Scientist: The target is a LytTR family transcriptional regulator from Bacillota: MSDCTIAAQVLEKREEPAEYLVDRMIRICRDQLMLPIRQTMERIDCHEICFMESRGHNVYIYTKNREIRIYQKLTDLVDLLPDYFHQCHKSYIVNLEYVVRLERTLLYMADGRMVPVSRTHQAETKEIYENYVNA

The starting nanobody, numbered sequentially, is: EVQLQESGGGLVQAGGSLRLSCAASGRTNSIVITGWFRQAPGKEREFVAEILWRSDYTYYADSVKGRFTISRDNAKNTVYLQMNSLKPEDTAVYYCAAVGIGPPDWDYWGQGTQVTVSS

Predicted structure:
């Protein structure tokens, strides 16, 4: 038995319509994230994602071995993701499974990378991380 | 703190199998990642496999994919490395290691267990 969450990605197209764009919805099932990459849908296990970064109109997904760029808004992703993800900055979502330390305004990731925590997210991030560590 | 103890090393013929164990003790709820490294004589220590402590998601070095399997028994705080289709080049001292809450480094290490694969 599995709980699957499907969310429609609304793609705004200013060009002539193409049938293949209708089928490019982002979805998640049992920690498997389906993403539109180039001309295909690629499956990525959420457990391999260390964190995500929004830059301009793109989200960059950082795994141990890859950097994956998708045309997406971070806010459209945050509600889809499993509960071990947390948005700690308007431009960053972290996977708590990879966080080894929180120091004031930085989350230290297990691979040595650091993710900023914005001022408006500091109290919530502290609470969520402490609950996660103590669970 | 976290303490790690390996066991299960030994001598095996090429094509054979061996299972290593790593028992974790101490503050095991502070473990984020555990894994295995190996070091052959005259070579640098190299990554073999790792497993996320909470989700059991796994990563492997390319040289062992399809032959080695890392797994964990949460109830026993023990990590296993099942090594199949062993080759002479797998000969090394195998180390269990962990990343804990704190510095983002592999700070916890076992003493190592020798694996020797004869041709």
């Amino acid at each position: 038995m599995s709980d699957c969450t499907i969310a429609a990605q609304v793609l705004e197209k200013r060009e002539e319509p193409a049938e293949y764009l209708v089928d490019r919805m982002i979805r998640i099932c049992r920690d498997q994230l389906m993403l539109p990459i180039r001309q295909t849908m690629e499956r990525i296990d959420c457990h391999e994602i260390c964190f995500m970064e929004s830059r301009g109109h793109n989200v960059y997904i950082y795994t141990k071995n890859r950097e994956i760029r998708i045309y997406q808004k971070l806010t459209d992703l945050v509600d889809l993701l499993p509960d071990y993800f947390h948005q700690c900055h308007k431009s960053y979502i972290v996977n708590l499974e990879y966080v080894v330390r929180l120091e004031r305004t930085l989350l230290y990731m297990a691979d040595g990378r650091m993710v900023p925590v914005s001022r408006t997210h500091q109290a919530e991030t502290k609470e969520i991380y402490e609950n996660y560590v103590n669970a | 703190e976290v303490q790690l103890q390996e066991s299960g090393g030994g001598l095996v013929q090429a094509g054979g199998s061996l299972r290593l164990s790593c028992a974790a003790s101490g503050r095991t709820n502070s473990i984020v990642i555990t894994g295995w490294f190996r070091q052959a004589p005259g070579k640098e220590r190299e990554f073999v496999a790792e497993i996320l402590w909470r989700s059991d998601y796994t990563y492997y070095a390319d040289s062992v994919k399809g032959r080695f399997t890392i797994s964990r028994d949460n109830a026993k705080n023990t990590v296993y490395l099942q090594m199949n289709s062993l080759k002479p080049e797998d000969t090394a001292v195998y180390y269990c290691a962990a990343v804990g809450i704190g510095p983002p480094d592999w700070d916890y290490w076992g003493q190592g267990t020798q694996v020797t694969v004869s041709s």

Colleague: However plausible they seem, all structures and binding effects here are computed, not measured.

Scientist: What does P104A do in the binder's CDR3?

Colleague: It is predicted to be neutral, so the starting design remains the incumbent. Proline rests against target G112, whereas alanine meets D111. Binder I101 gains a backbone hydrogen bond to target R101, while binder R54 loses one to target Y132, so the changes may cancel.

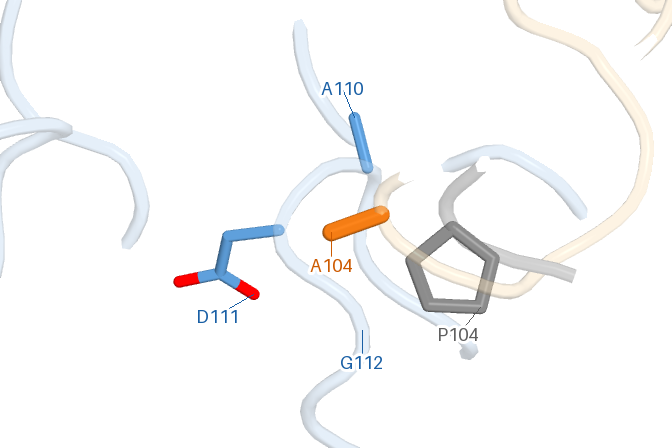
P104A near target A110, D111 and G112, with the old binder laid onto the new pose; old side chains are gray, new ones orange and target residues blue. The close-ups each come from a single predicted structure, whose polar contacts are dashed; the description keeps to bonds found in a majority of the models.

Scientist: And L52M, in CDR2?

Colleague: Predicted binding is much weaker. Leucine lies against target E97 and Y98, but with methionine the binder has no reliable placement. Both are hydrophobic, so leucine's compact, branched shape probably matters.

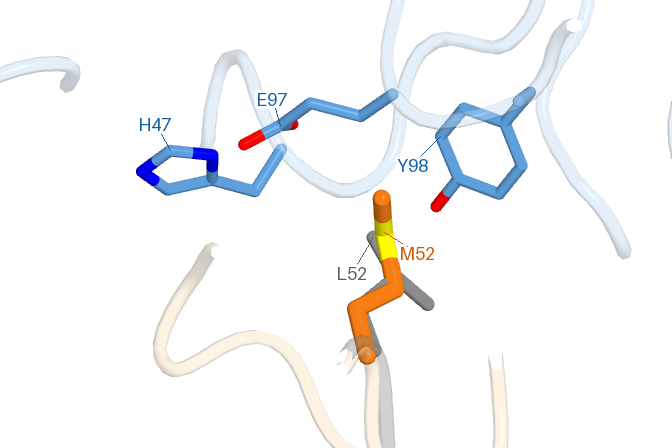
L52M laid onto the earlier pose, beside target H47, E97 and Y98.

Scientist: How does Y57R fare in the same loop?

Colleague: It ranks far lower. Tyrosine covers target D45, H47 and E48 and hydrogen-bonds to E48. Arginine might seem suited to those acids, yet no dependable complex emerges. Positive charge apparently cannot substitute for the ring and its hydroxyl.

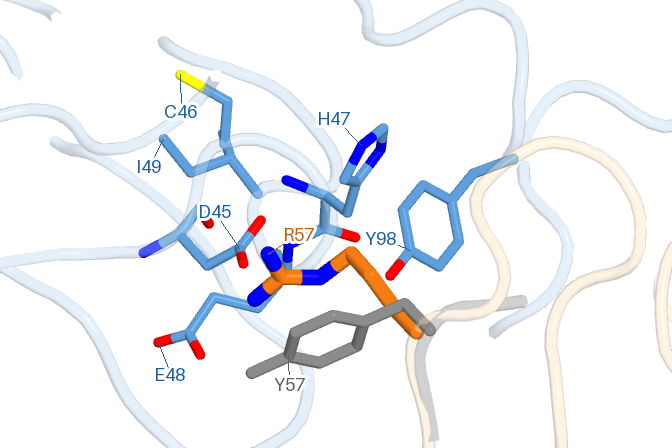
Y57R laid onto the earlier pose, near target D45, H47, E48 and Y98.

Scientist: What about S55G, also in CDR2?

Colleague: Predicted affinity is far lower. Serine sits against target H47, and the mutant's binding mode is uncertain. Glycine removes that side chain and may also loosen the loop.

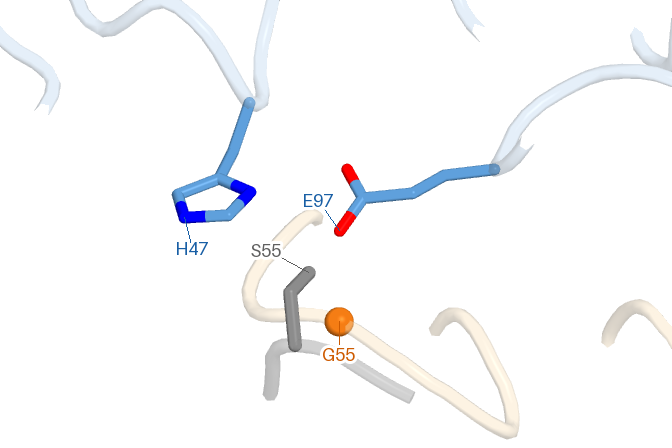
S55G beside target H47 and E97.

Scientist: What happens with V99F in the binder's CDR3?

Colleague: It underperforms in silico. Valine only grazes target V100, and phenylalanine leaves the binder without a trustworthy pose. The old contact explains little, though the ring may be too bulky here.

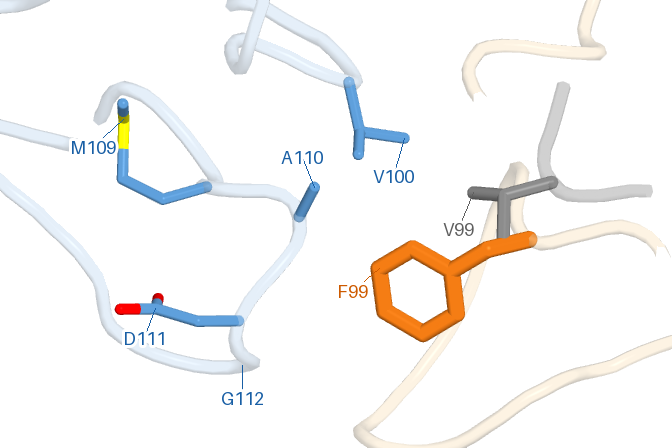
V99F near target V100, M109, A110, D111 and G112.

Scientist: Back in CDR2, how does Y57N compare?

Colleague: It is predicted to be strongly deleterious, and the docking becomes unreliable. Asparagine can form hydrogen bonds but is probably too short to span target D45, H47 and E48 as tyrosine does.

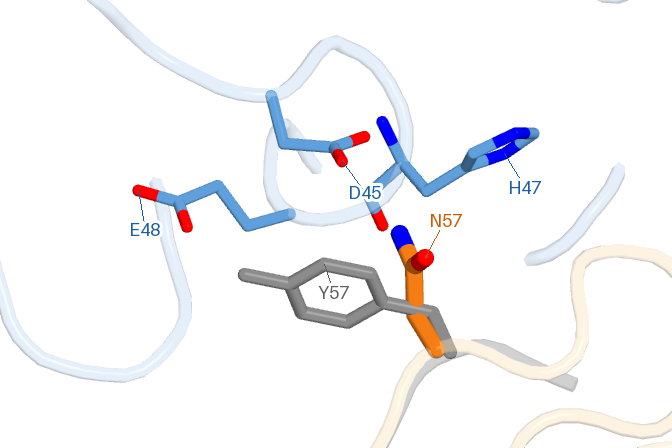
Y57N laid onto the earlier pose, beside target D45, H47 and E48.

Scientist: And L52F?

Colleague: This mutant ranks far below the incumbent, with no credible model of the complex. Like methionine, phenylalanine keeps the hydrophobicity but changes the shape, suggesting that the surface at target E97 and Y98 fits leucine closely.

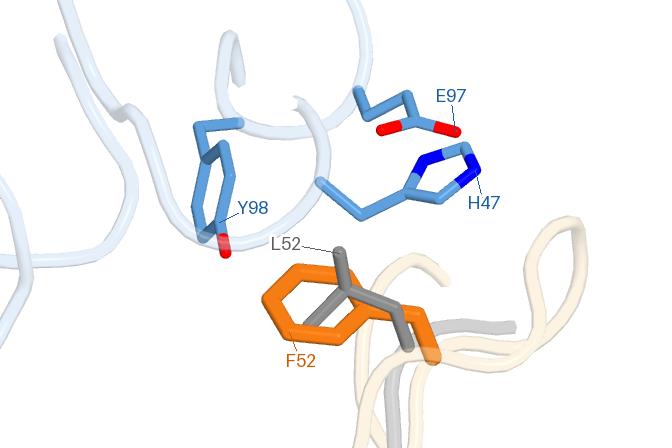
L52F laid onto the earlier pose, beside target H47, E97 and Y98.

Scientist: What does Y59S do, further along CDR2?

Colleague: Predicted affinity is about the same, and the incumbent stays. Tyrosine contacts target E48 and K64 and hydrogen-bonds to Y98, while serine merely brushes K64. Binder R54 also loses its hydrogen bond to the backbone of target V133. The contacts don't explain this tolerance, but the ring seems dispensable.

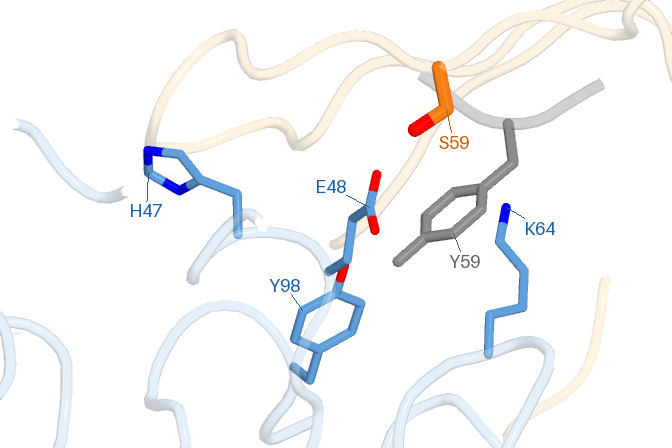
Y59S near target H47, E48, K64 and Y98.

Scientist: What about S55T?

Colleague: It underperforms badly in silico, leaving the binder's position unresolved. Threonine keeps the hydroxyl, but its extra methyl may crowd the spot beside target H47. Taken with the glycine result, this suggests a need for a small, unbranched side chain.

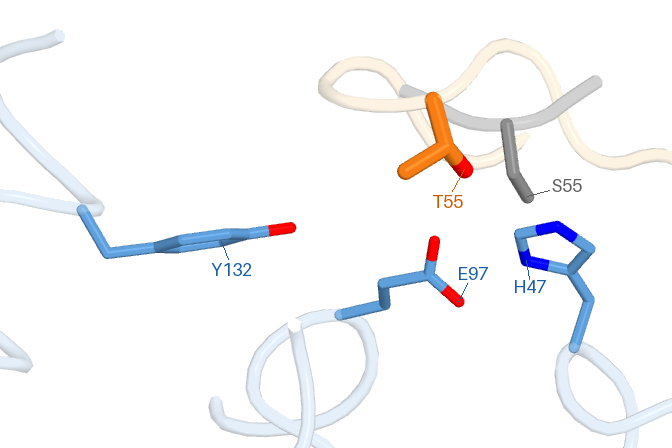
S55T beside target H47, E97 and Y132.

Scientist: And its neighbor, with R54I?

Colleague: Predicted binding is far weaker, with no convincing pose. Arginine leans on target Y132 and hydrogen-bonds to the backbone of Y132 and V133. Isoleucine lacks both the reach and the side-chain donors, which probably costs the binder an anchor on that helix.

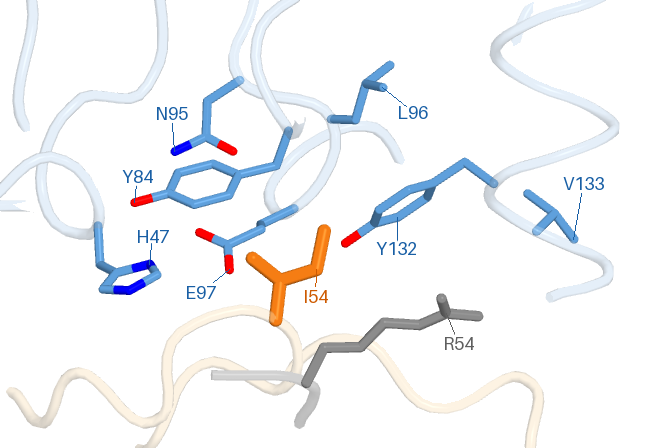
R54I laid onto the earlier pose, near target E97, Y132 and V133.

Scientist: How does I101L do in CDR3?

Colleague: It ranks higher and becomes the incumbent. Isoleucine contacts target V133, while leucine reaches both V133 and V100. Moving the branch one carbon outward seems to let it bridge these hydrophobic residues, one on a helix and one on a strand.

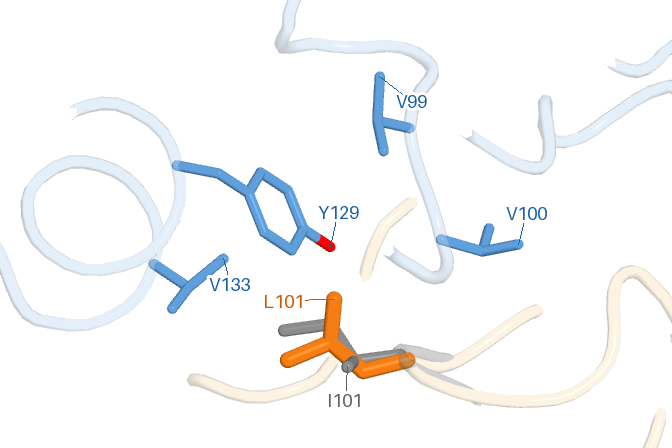
I101L among target V99, V100, Y129 and V133.

Scientist: What does P103I do on that background?

Colleague: Predicted affinity is higher, so it is carried forward with I101L. Both proline and isoleucine only skim target V100, and the changes lie elsewhere. Binder V99 now meets target A110 as binder P104 leaves it, binder G102 gains a backbone hydrogen bond to target R101, and binder E50 settles against target K64. Removing proline's constraint may let CDR3 seat differently.

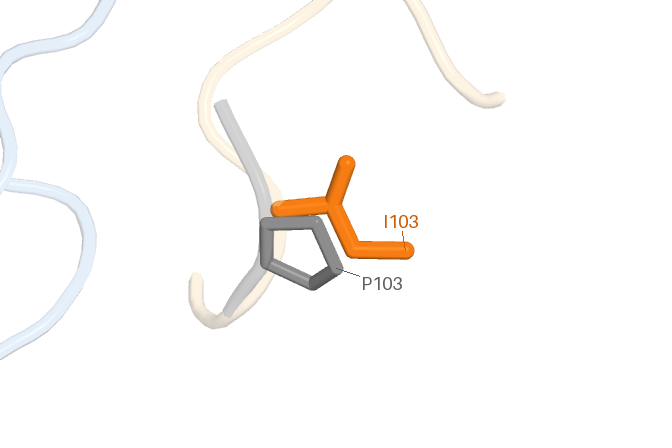
P103I, with no target residue close enough to be drawn.

Scientist: And I103K at that same position?

Colleague: It is predicted to be deleterious, so isoleucine stays. Lysine has just as little contact with target V100. Binder P104 trades target Y108 for A110, and binder V99 loses A110. Lysine also lacks proline's ring, so isoleucine's branching or hydrophobicity may help shape the loop.

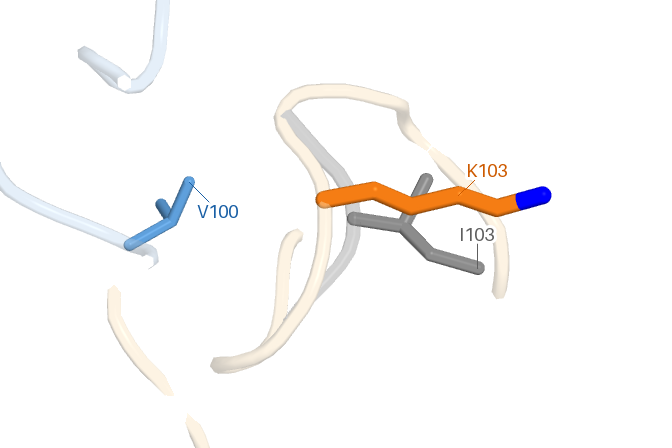
I103K near target V100.

Scientist: What does Y57R do alongside I101L+P103I?

Colleague: Again it ranks far lower, without a reliable pose. The altered CDR3 apparently cannot compensate for losing tyrosine's hold on target D45, H47 and E48.

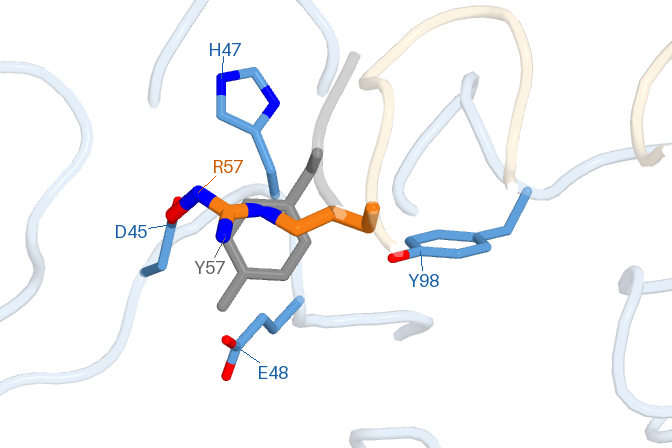
Y57R near target D45, H47, E48 and Y98.

Scientist: And Y57Q?

Colleague: Predicted binding is weaker than the incumbent's. Glutamine still meets target H47 and E48 but gives up D45 and the hydrogen bond to E48. Binder R54 gains contact with target E97, while binder S55 loses its hydrogen bond there and binder Y59 loses target E48. Glutamine seems to fill only part of tyrosine's role.

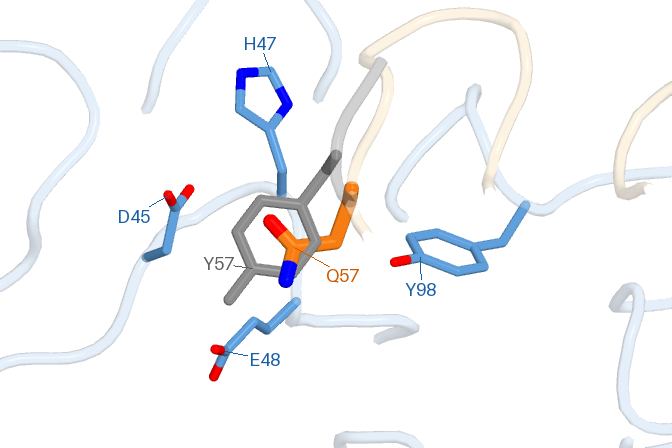
Y57Q near target D45, H47, E48 and Y98.

Scientist: What about V99I+G100T+D105G in the binder's CDR3?

Colleague: The combination outperforms the incumbent in silico and replaces it. Binder I99 keeps valine's contact with target A110, and binder T100, like glycine, hardly engages target V100. Where aspartate only brushed A110, binder G105 makes a backbone-to-backbone hydrogen bond with it, perhaps helped by glycine's flexibility. Binder Y59 exchanges its contacts with target E48 for a hydrogen bond to N65, and binder V32 leaves target V100. Since the replacements come together, none can be credited alone.

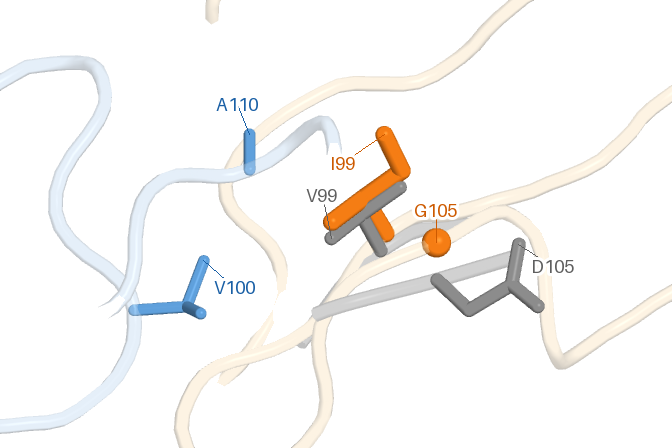
V99I and D105G near target V100 and A110.

Scientist: Which design is best overall?

Colleague: The one carrying V99I+G100T+I101L+P103I+D105G. It ranks far higher than the start, and its interface is confidently predicted. Its sequence is: EVQLQESGGGLVQAGGSLRLSCAASGRTNSIVITGWFRQAPGKEREFVAEILWRSDYTYYADSVKGRFTISRDNAKNTVYLQMNSLKPEDTAVYYCAAITLGIPGWDYWGQGTQVTVSS

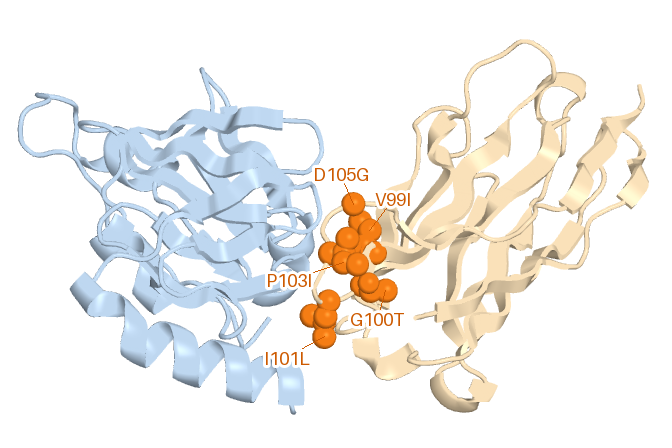
The final complex, with the target pale blue, the binder pale orange and side chains that differ from the start as orange spheres.

Scientist: So what does this target want from a binder?

Colleague: The predictions favor preserving the core of CDR2. That means compact L52 against target E97 and Y98, long, hydrogen-bonding R54 at target Y132, small S55 bonding to target E97, and aromatic Y57 across target D45, H47 and E48. Binder E50 forms a salt bridge with target K64, though its importance is untested, and binder Y59 tolerates serine.

In CDR3, they favor leucine at 101 bridging target V100 and V133, isoleucine at 103, and a modest aliphatic side chain at 99 beside target A110. Binder G102 and G105 pair with the backbone of target V100 and A110, respectively. They disfavor phenylalanine at binder 99, lysine at 103, and even conservative replacements at 52 or 55. They also argue against trading R54 for isoleucine, or Y57 for an amide or a seemingly complementary charge.